# Nanobody edits at a loop-rich site on an MBL fold metallo-hydrolase

A loop aspartate stood out in this site on an MBL fold metallo-hydrolase, because both CDR1 and CDR3 of the starting nanobody hydrogen-bonded to it. All structures and outcomes here were predicted, not measured, and real binding may differ.

Target sequence: MTITFLGTGTSQGVPVIACDCAVCHSQDPKDQRLRTSILISTNEQNIVIDTGPDFRQQMLRENVQRLDAVVFTHEHKDHVAGMDDIRAFNFKQKEDMNVFATDRVQEAIKREFPYIFSENKYPGVPLVRLNTISNQPFDINGIEFTPIDVMHYKMPVYGFRIKDFSYITDCNYIPPKEKDKIRGTKVLVIDALRKEKHISHFNLEEAIALIKEMEVEQAYLIHISHLFGKYADEMPKLPDGIELAYDGLKLTI

Starting nanobody: QVQLVETGGGLVQPGGSLRLSCTASGFTFSFSSMNWVRQAPGKGLEWLSSIRGSGDITLYADSVKGRFTISRDNAKNTLYLQMNSLQPDDTAVYFCAKAPPREPYTVIAYWGQGTQVTVSS

Computed backbone of the complex, before any changes:
């Protein structure tokens, strides 16, 4: 199973528009962070978690030739705004795109993209098949996803466990019962927005504490803001086995 | 159990070069930061270099920067130290070492047996 980090940045990305800070002016490619998303490649299938505003750019950068499903964590714009661009795969593959989302996320998608779900569709609109998920394991063509029900301030959102890989973003609290789904994971991806506390995201200290509590062998920090610091400066300071993700990073699991 | 085995030490003339190797077992090598340290006769331990699990970040002590190069081959579970422009002051036992998981990589808890490097005319 290969994990590709399509984007590792906050809702604003890095660099932030009109920002003059040293991180936003960094020439290190690892300090250029598109909105958070991952590609899962396994069993000759490609599955994207979240289609943010950079989805088209992310698909082009990784030269993705086939997409088999989309899974949504939640409905914030930095996670759904690029969904229209799945139409390229409809044309190439001559089939509907399977989208996996909760009822709440499906309602938000229907509001944002009403033309996709109209009874009187124009030719060339994206073709989507909605698959409802809940806090129960579900299957995508022989690949089991276990939802991890976490909190983004007052909003419940989903992380996902796939075999020995766990992916959680946009999170500031994980209920104890949901932590049991993470235990024994080989690799954990978790959000760490910045060093200072945030109402809706883990900060660095909180992310490290969770990784230590779960006794994870290898962890990657995602949803990074320009307030975190430069990759080259911050990566050496992290505890062993805890790394900053960056756009284009690939893991073999 | 963690095992680290250093090889490649020996006698070399000033200005010479050596390549040290460290074979690792008993842990997931590719996830672990690795270190080279040395101990000269009658002196304390000196940290020389570190490399992150992926190999994308390397750090050097000022005393060896520009002369020594740390590298790793994760497919072979092997850590390397290329030492160039060796001087008599580089005479020491050289160790590869690692921290426990989820601790600062500078918290050295595991050591090899070491390999002797002697630089003399």
């Amino acid at each position: 199973m290969t994990i590709t980090f399509l984007g590792t940045g906050t809702s604003q990305g890095v660099p932030v528009i009109a920002c003059d800070c040293a991180v936003c002016h960094s020439q290190d490619p690892k300090d250029q962070r598109l909105r958070t998303s991952i590609l899962i490649s396994t069993n000759e299938q490609n599955i994207v978690i979240d289609t943010g505003p950079d989805f088209r750019q992310q698909m082009l950068r990784e030269n993705v030739q086939r997409l088999d499903a989309v899974v949504f964590t939640h409905e914030h714009k930095d996670h759904v705004a690029g969904m229209d661009d799945i139409r390229a795969f409809n044309f190439k593959q001559k089939e509907d795109m399977n989208v996996f989302a909760t009822d709440r996320v499906q309602e938000a998608i229907k509001r944002e993209f009403p033309y996709i779900f109209s009874e009187n569709k124009y030719p060339g609109v994206p073709l989507v098949r909605l698959n409802t998920i809940s806090n129960q394991p579900f299957d995508i063509n022989g690949i089991e996803f276990t939802p991890i029900d976490v909190m983004h301030y007052k909003m419940p959102v989903y992380g996902f466990r796939i075999k020995d890989f766990s992916y959680i973003t946009d999170c500031n609290y994980i209920p104890p019962k949901e932590k049991d789904k993470i235990r024994g994971t080989k690799v954990l991806v978790i959000d760490a927005l910045r060093k200072e506390k945030h109402i809706s995201h883990f900060n660095l200290e909180e992310a490290i504490a969770l990784i230590k509590e779960m006794e994870v062998e290898q962890a990657y920090l995602i949803h990074i803001s320009h307030l975190f610091g430069k990759y080259a400066d911050e990566m050496p300071k992290l505890p062993d086995g805890i790394e900053l993700a960056y756009d284009g990073l690939k893991l073999t699991i | 159990q963690v095992q680290l085995v250093e090889t490649g030490g020996g006698l070399v003339q000033p200005g010479g070069s050596l390549r040290l190797s460290c074979t690792a077992s008993g842990f997931t090598f590719s996830f672990s930061s690795m270190n080279w340290v040395r101990q000269a006769p009658g002196k304390g331990l000196e940290w020389l270099s570190s490399i992150r699990g992926s190999g994308d970040i390397t750090l050097y002590a000022d005393s060896v920067k520009g002369r020594f190069t740390i590298s790793r081959d994760n497919a072979k579970n092997t850590l390397y130290l290329q030492m160039n422009s060796l001087q008599p002051d580089d005479t020491a036992v050289y160790f590869c070492a690692k921290a426990p998981p989820r601790e600062p990589y500078t918290v050295i808890a595991y050591w090899g047996q070491g390999t002797q490097v002697t630089v003399s005319s």

Numbering is sequential along each chain and follows no antibody scheme. The aspartate, target Asp240, was held by binder Ser33 and the backbones of binder Arg102 and Glu103. Binder Phe31 rested against target Glu217 and Gln218, while CDR2 met a nonpolar patch at target Met235 and Pro236 and the loop backbone that followed.

## Ala99Ser and Glu103Asp

The first design paired Ala99Ser with Glu103Asp in CDR3 and was far inferior to the start by the score. Ala99 had only grazed target Asp240, while Glu103 had shared a backbone hydrogen bond with it. The variant could not be placed reliably, and neither edit could be blamed alone. The start remained the incumbent, the best design so far.

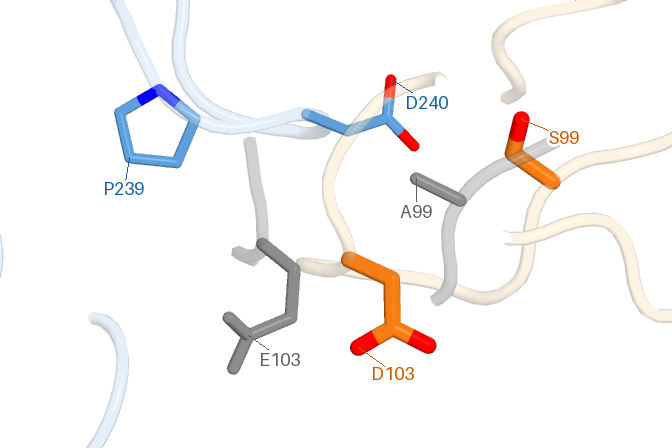
Glu103Asp and Ala99Ser are shown with target Pro239 and Asp240, with old side chains gray, new ones orange and target residues blue. In every panel, a dashed line is a polar contact in that particular model; some don't hold up in repeat predictions, and the text doesn't count them.

## Phe31Gly

Phe31Gly, in CDR1, was expected to hurt greatly. The ring had lain against target Glu217 and Gln218, and without it no dependable binding mode emerged. Even polar side chains have carbon stems that a ring can cover, and glycine presumably left these bare.

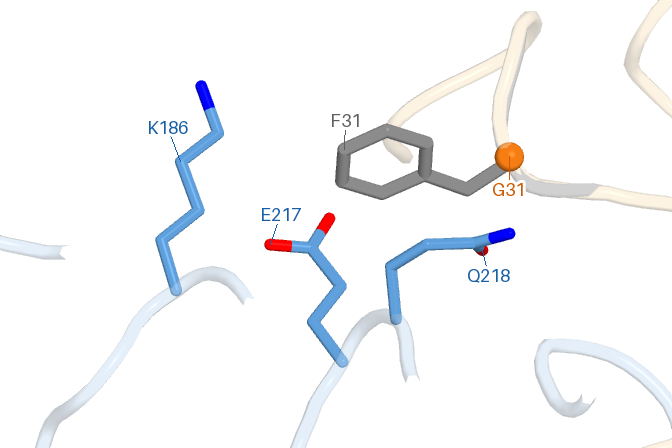
Phe31Gly is laid onto the earlier pose beside target Lys186, Glu217 and Gln218.

## Ile57Asp

By the score, Ile57Asp in CDR2 was far inferior. Isoleucine had covered target Met235 and Pro236, whereas the variant had no convincing placement. A carboxylate probably suited this nonpolar helical patch poorly, since it would shed water without gaining a partner.

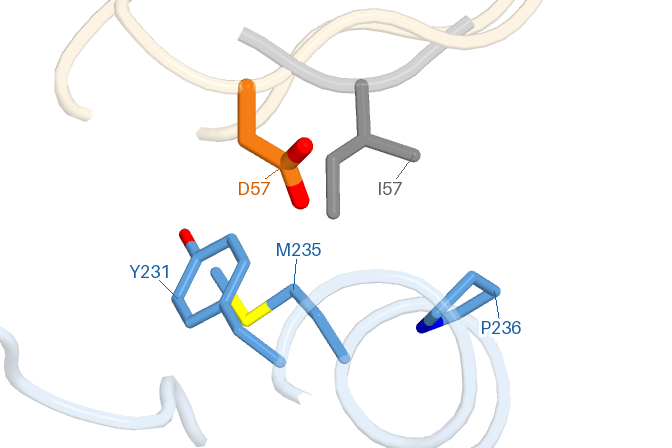
Ile57Asp is shown with target Tyr231, Met235 and Pro236.

## Phe31Gln

The CDR1 edit Phe31Gln was expected to hurt severely. Packing against target Glu217 and Gln218 gave way to an uncertain complex. Taken with the glycine result, this suggested that the position needed a broad nonpolar face, which a flexible amide could not supply.

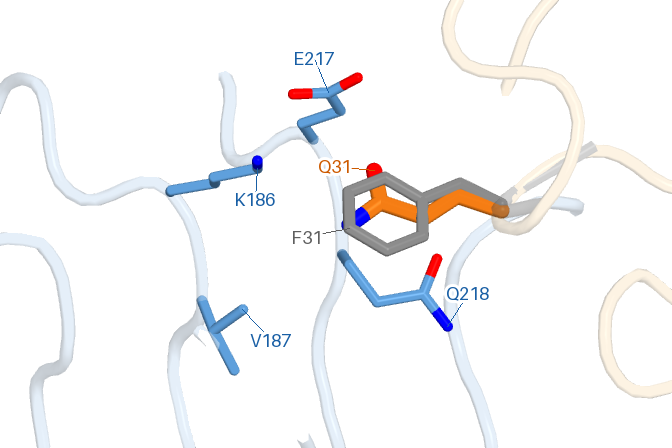
Phe31Gln is overlaid on the earlier pose with target Lys186, Val187, Glu217 and Gln218.

## Arg102His

Arg102His, in CDR3, was about level with the incumbent and was not adopted. Like arginine, histidine leaned on target Ile211, Lys212 and Glu215 and hydrogen-bonded to the backbones of Val216 and Asp240. It also reached target Ile242. Packing and hydrogen bonding therefore seemed to matter more here than a permanent positive charge.

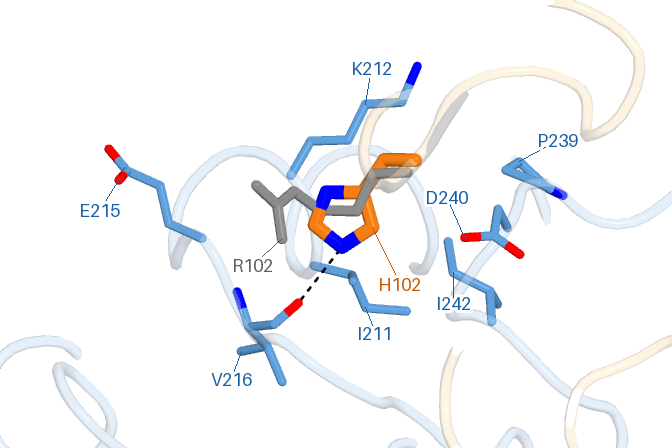
Arg102His is shown among target Ile211, Lys212, Glu215, Val216, Asp240 and Ile242.

## Pro100Glu

Pro100Glu, in CDR3, was expected to help, and this design became the incumbent. Both proline and glutamate only brushed target Asp240. Nearby, however, binder Ala99 settled against Asp240, and binder Glu103 gained a salt bridge to target Lys212. The benefit may have been indirect, with the loop adjusting once proline no longer restricted its backbone.

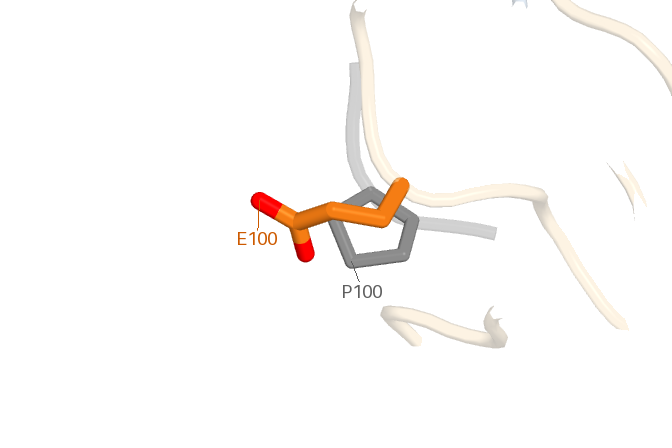
Pro100Glu is shown with no target residue near enough to draw.

## Gly53Arg

The design carrying Gly53Arg in CDR2 was inferior by the score. Glycine had scarcely met target Glu243, whereas arginine lay against it, formed a salt bridge with it and hydrogen-bonded to target Tyr220. Binder Tyr105 also gained contact with target Asp240. However, binder Asp56 lost its hydrogen bond to target Tyr231, and binder Ala99 lost its packing against Asp240. Accommodating the arginine may have cost more than its contacts returned.

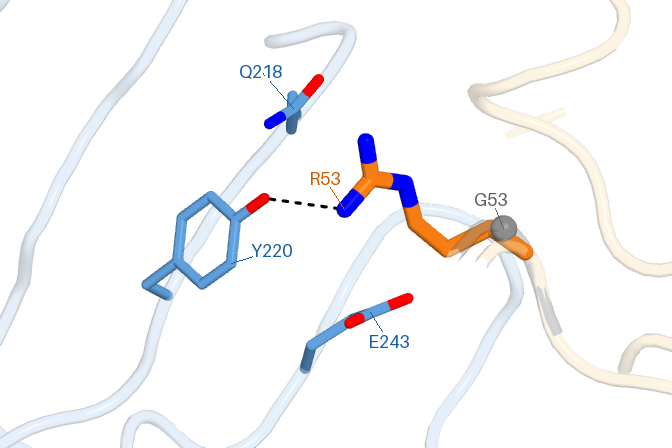
Gly53Arg is shown with target Gln218, Tyr220 and Glu243.

## Phe31Gln, repeated

Made this time alongside Glu100, Phe31Gln was again far inferior by the score. The incumbent's ring had touched target Lys186 as well as Glu217 and Gln218, and the variant lacked a trustworthy pose. The CDR3 edit evidently did not relieve the need for this CDR1 packing.

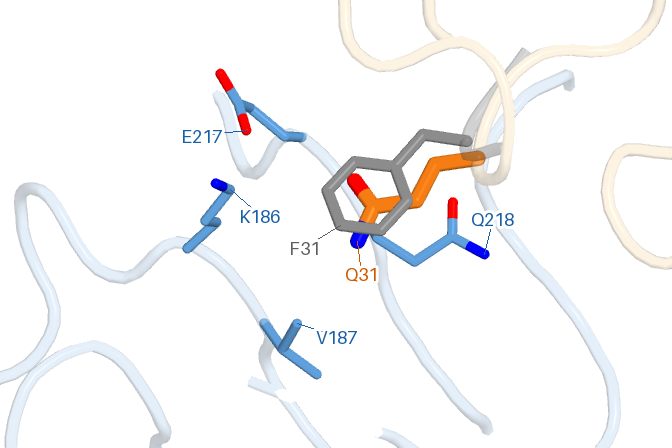
Phe31Gln is superimposed on the earlier pose near target Lys186, Val187, Glu217 and Gln218.

## Arg102Gly

Arg102Gly was expected to hurt. Glycine kept the CDR3 backbone bond to target Asp240 but gave up the packing against Ile211, Lys212 and Glu215 and the hydrogen bonds to Lys212 and Val216. Binder Ala99 also slipped from Asp240. Since histidine had been tolerated, the likely cause was lost side-chain contact, perhaps with a looser loop, more than lost charge.

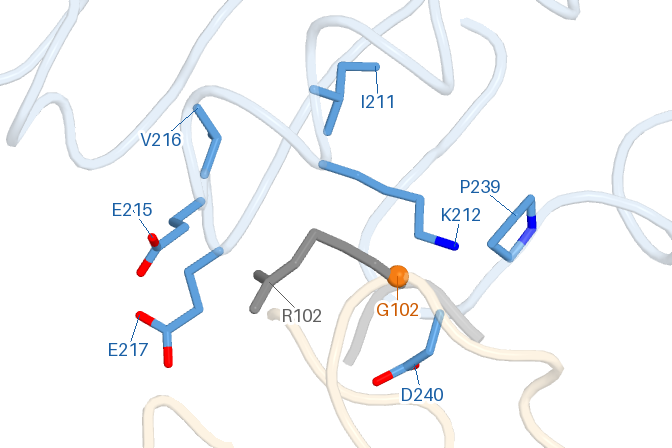
Arg102Gly is shown with target Ile211, Lys212, Glu215, Val216 and Asp240.

## Thr28Phe

In CDR1, Thr28Phe proved inferior by the score. The incumbent's threonine had made only marginal contact with target Lys186 and Glu217, and phenylalanine rested against Glu217. These contacts did not explain the decline, although a ring may have been ill suited to this charged edge.

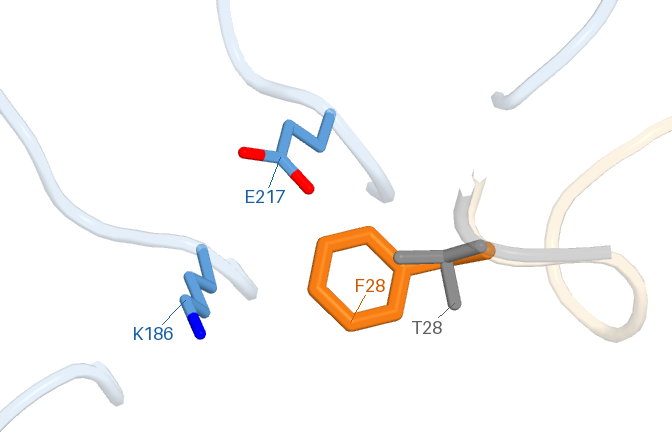
Thr28Phe is shown beside target Lys186 and Glu217.

## Ile57Tyr and Tyr105Ile

Together, Ile57Tyr in CDR2 and Tyr105Ile in CDR3 were expected to hurt. Tyr57 still covered target Met235 and Pro236, and it added packing against Ala232 and a hydrogen bond to its backbone. Ile105 met target Asp240, whereas tyrosine had skimmed Pro236. Binder Phe31 gained contact with target Val187, and binder Arg52 with target Leu238 and Glu243.

In exchange, binder Asp56 lost its bonds to target Lys30 and Tyr231, and binder Arg102 left target Ile211. These losses may have outweighed the gains, but the edits' separate effects were unknown.

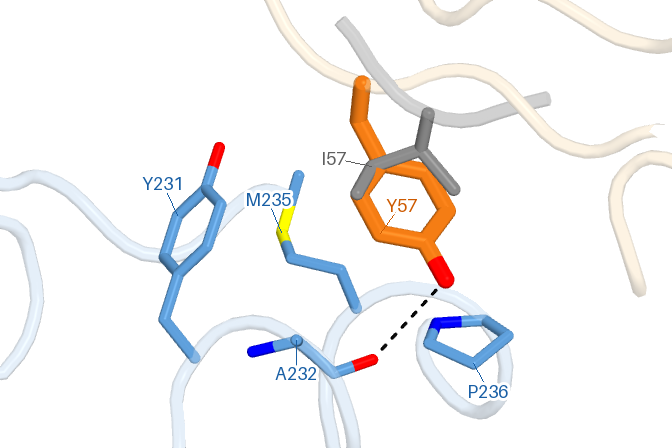
Ile57Tyr is shown with target Tyr231, Ala232, Met235 and Pro236.

## Ser54Lys

Ser54Lys, in CDR2, gave a design far inferior by the score. Serine had hardly touched target Glu243, and the lysine variant could not be positioned with confidence. So slight a contact did not account for the result, though the loop may have lacked room for a long side chain.

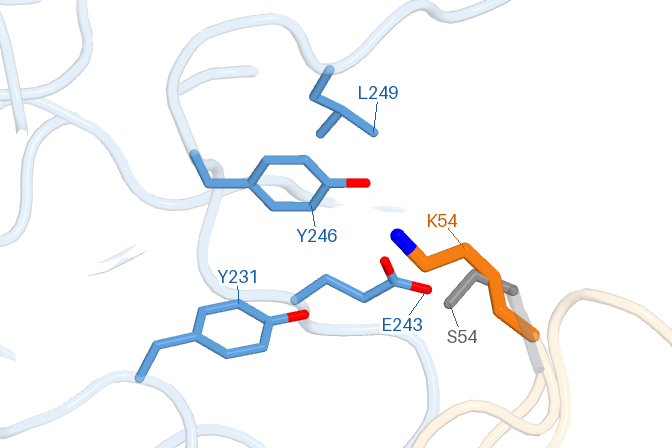
Ser54Lys is shown with target Tyr231, Glu243, Tyr246 and Leu249.

## Phe31Trp and Asp56Met

Combining Phe31Trp in CDR1 with Asp56Met in CDR2 was expected to help, and both joined Glu100 in the incumbent. Tryptophan retained the contacts with target Lys186, Glu217 and Gln218 and extended to Val187. Methionine traded aspartate's salt bridge to target Lys30 and hydrogen bond to Tyr231 for packing against Lys30. Broader nonpolar contact plausibly explained the gain, but neither edit was tested alone.

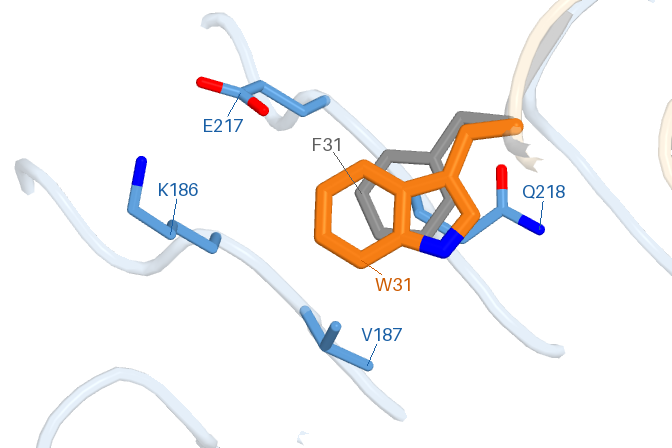
Phe31Trp is shown against target Lys186, Val187, Glu217 and Gln218.

## Arg52Thr

By the score, the CDR2 edit Arg52Thr was far inferior. Arginine had lain on target Met235, formed a salt bridge with Glu243 and hydrogen-bonded to the backbone of Leu238, Pro239 and Ile242. Threonine yielded no reliable complex, probably because it was too short to span this network and carried no charge.

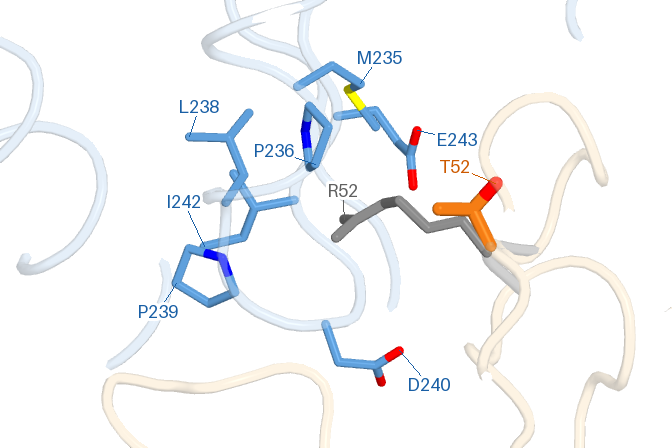
Arg52Thr is laid onto the earlier pose with target Met235, Leu238, Pro239, Ile242 and Glu243.

## Arg52Ala

Arg52Ala was also expected to hurt greatly. A methyl group could replace neither the bonds to the target's loop backbone nor the salt bridge to its Glu243, and the pose was again uncertain. Both replacements pointed to arginine's long reach and guanidinium group as an anchor.

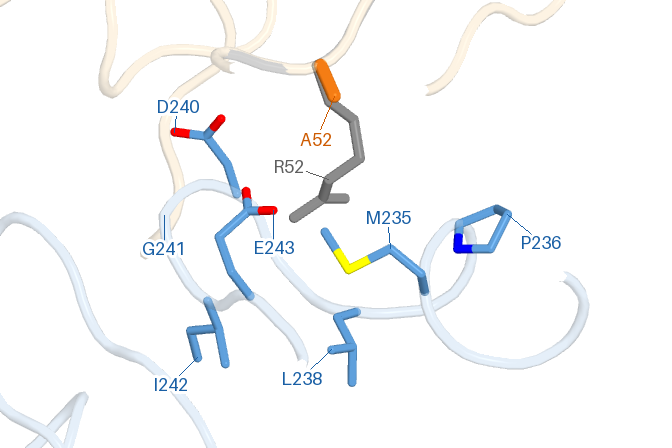
Arg52Ala is overlaid on the earlier pose with target Met235, Leu238, Asp240, Ile242 and Glu243.

## Tyr105Leu

Tyr105Leu, in CDR3, was superior by the score and was carried forward. Tyrosine had grazed target Pro236, while leucine lightly touched Leu238, Pro239 and Asp240. Binder Arg52 also gained packing against target Leu238. The smaller side chain may have let its surroundings fit more closely, since its own contacts were slight.

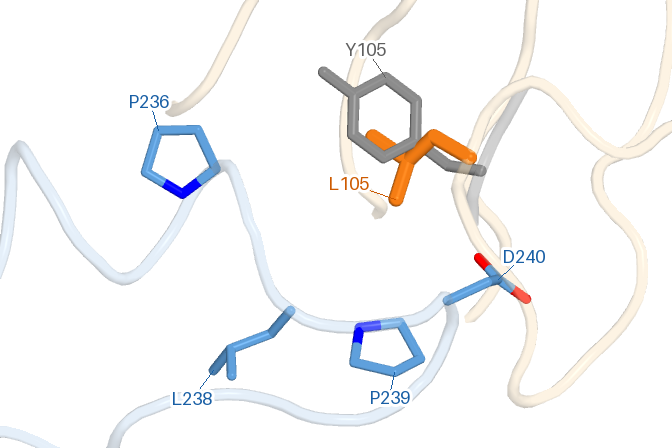
Tyr105Leu is shown with target Pro236, Leu238, Pro239 and Asp240.

## Ser32Lys and Glu103Asp

Ser32Lys in CDR1 with Glu103Asp in CDR3 was expected to hurt severely. Ser32 had sat at the fringe of target Asp240, while Glu103 had bonded to its backbone and formed a salt bridge with target Lys212. No credible pose remained. Glu103Asp had now appeared in two very poor designs, which cast suspicion on the shorter acid without isolating it.

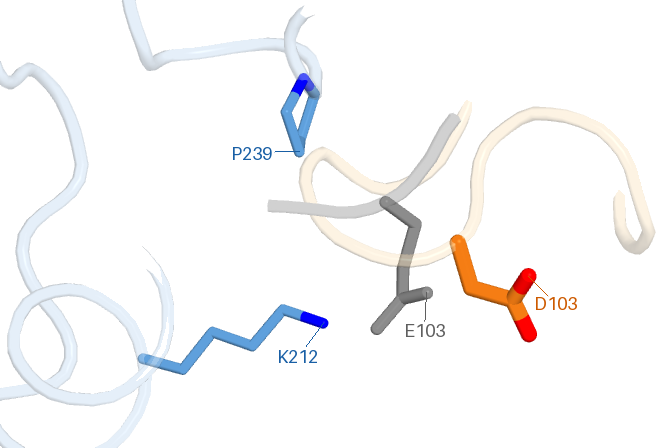
Glu103Asp is shown with target Lys212 and Pro239.

## The final design

The best design overall carried Phe31Trp, Asp56Met, Pro100Glu and Tyr105Leu. It was far superior to the start by the score, and its interface was predicted with confidence.

Final nanobody: QVQLVETGGGLVQPGGSLRLSCTASGFTFSWSSMNWVRQAPGKGLEWLSSIRGSGMITLYADSVKGRFTISRDNAKNTLYLQMNSLQPDDTAVYFCAKAEPREPLTVIAYWGQGTQVTVSS

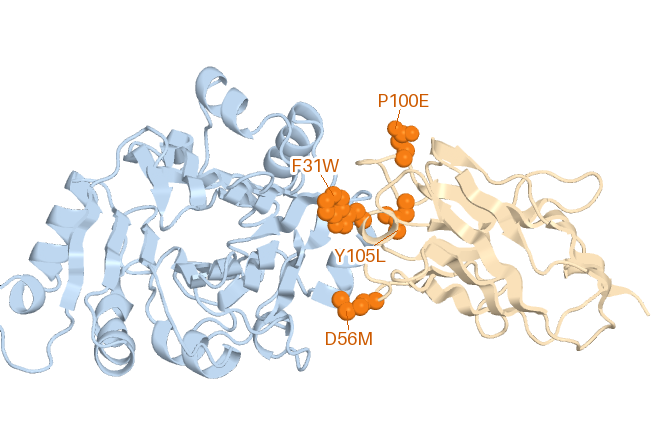
The final complex is shown with the target pale blue, the binder pale orange and the side chains changed from the start as orange spheres.

## What the predictions favored

The predictions favored a binder with arginine at 52 to grip the target's loop backbone and Glu243, a large aromatic at 31 to cover target Lys186, Val187, Glu217 and Gln218, and nonpolar isoleucine at 57 over target Met235 and Pro236. Binder position 102 needed a side chain able to pack and hydrogen-bond, as arginine and histidine both did. Binder Ser33 and the CDR3 backbone held target Asp240, with binder Glu103 reaching target Lys212.

Around this core, the binder fared better with glutamate at 100 and leucine at 105, apparently through their effects on other contacts. Methionine at 56, which finally lay against target Lys30 and Tyr246, was supported only in combination with Trp31.

The predictions disfavored removing the ring at 31, shortening Arg52, and placing an acid at 57, glycine at 102, phenylalanine at 28 or long basic residues at 53 or 54. Aspartate at 103 remained suspect. Added contacts were no guarantee of better predicted binding, particularly when existing ones were lost.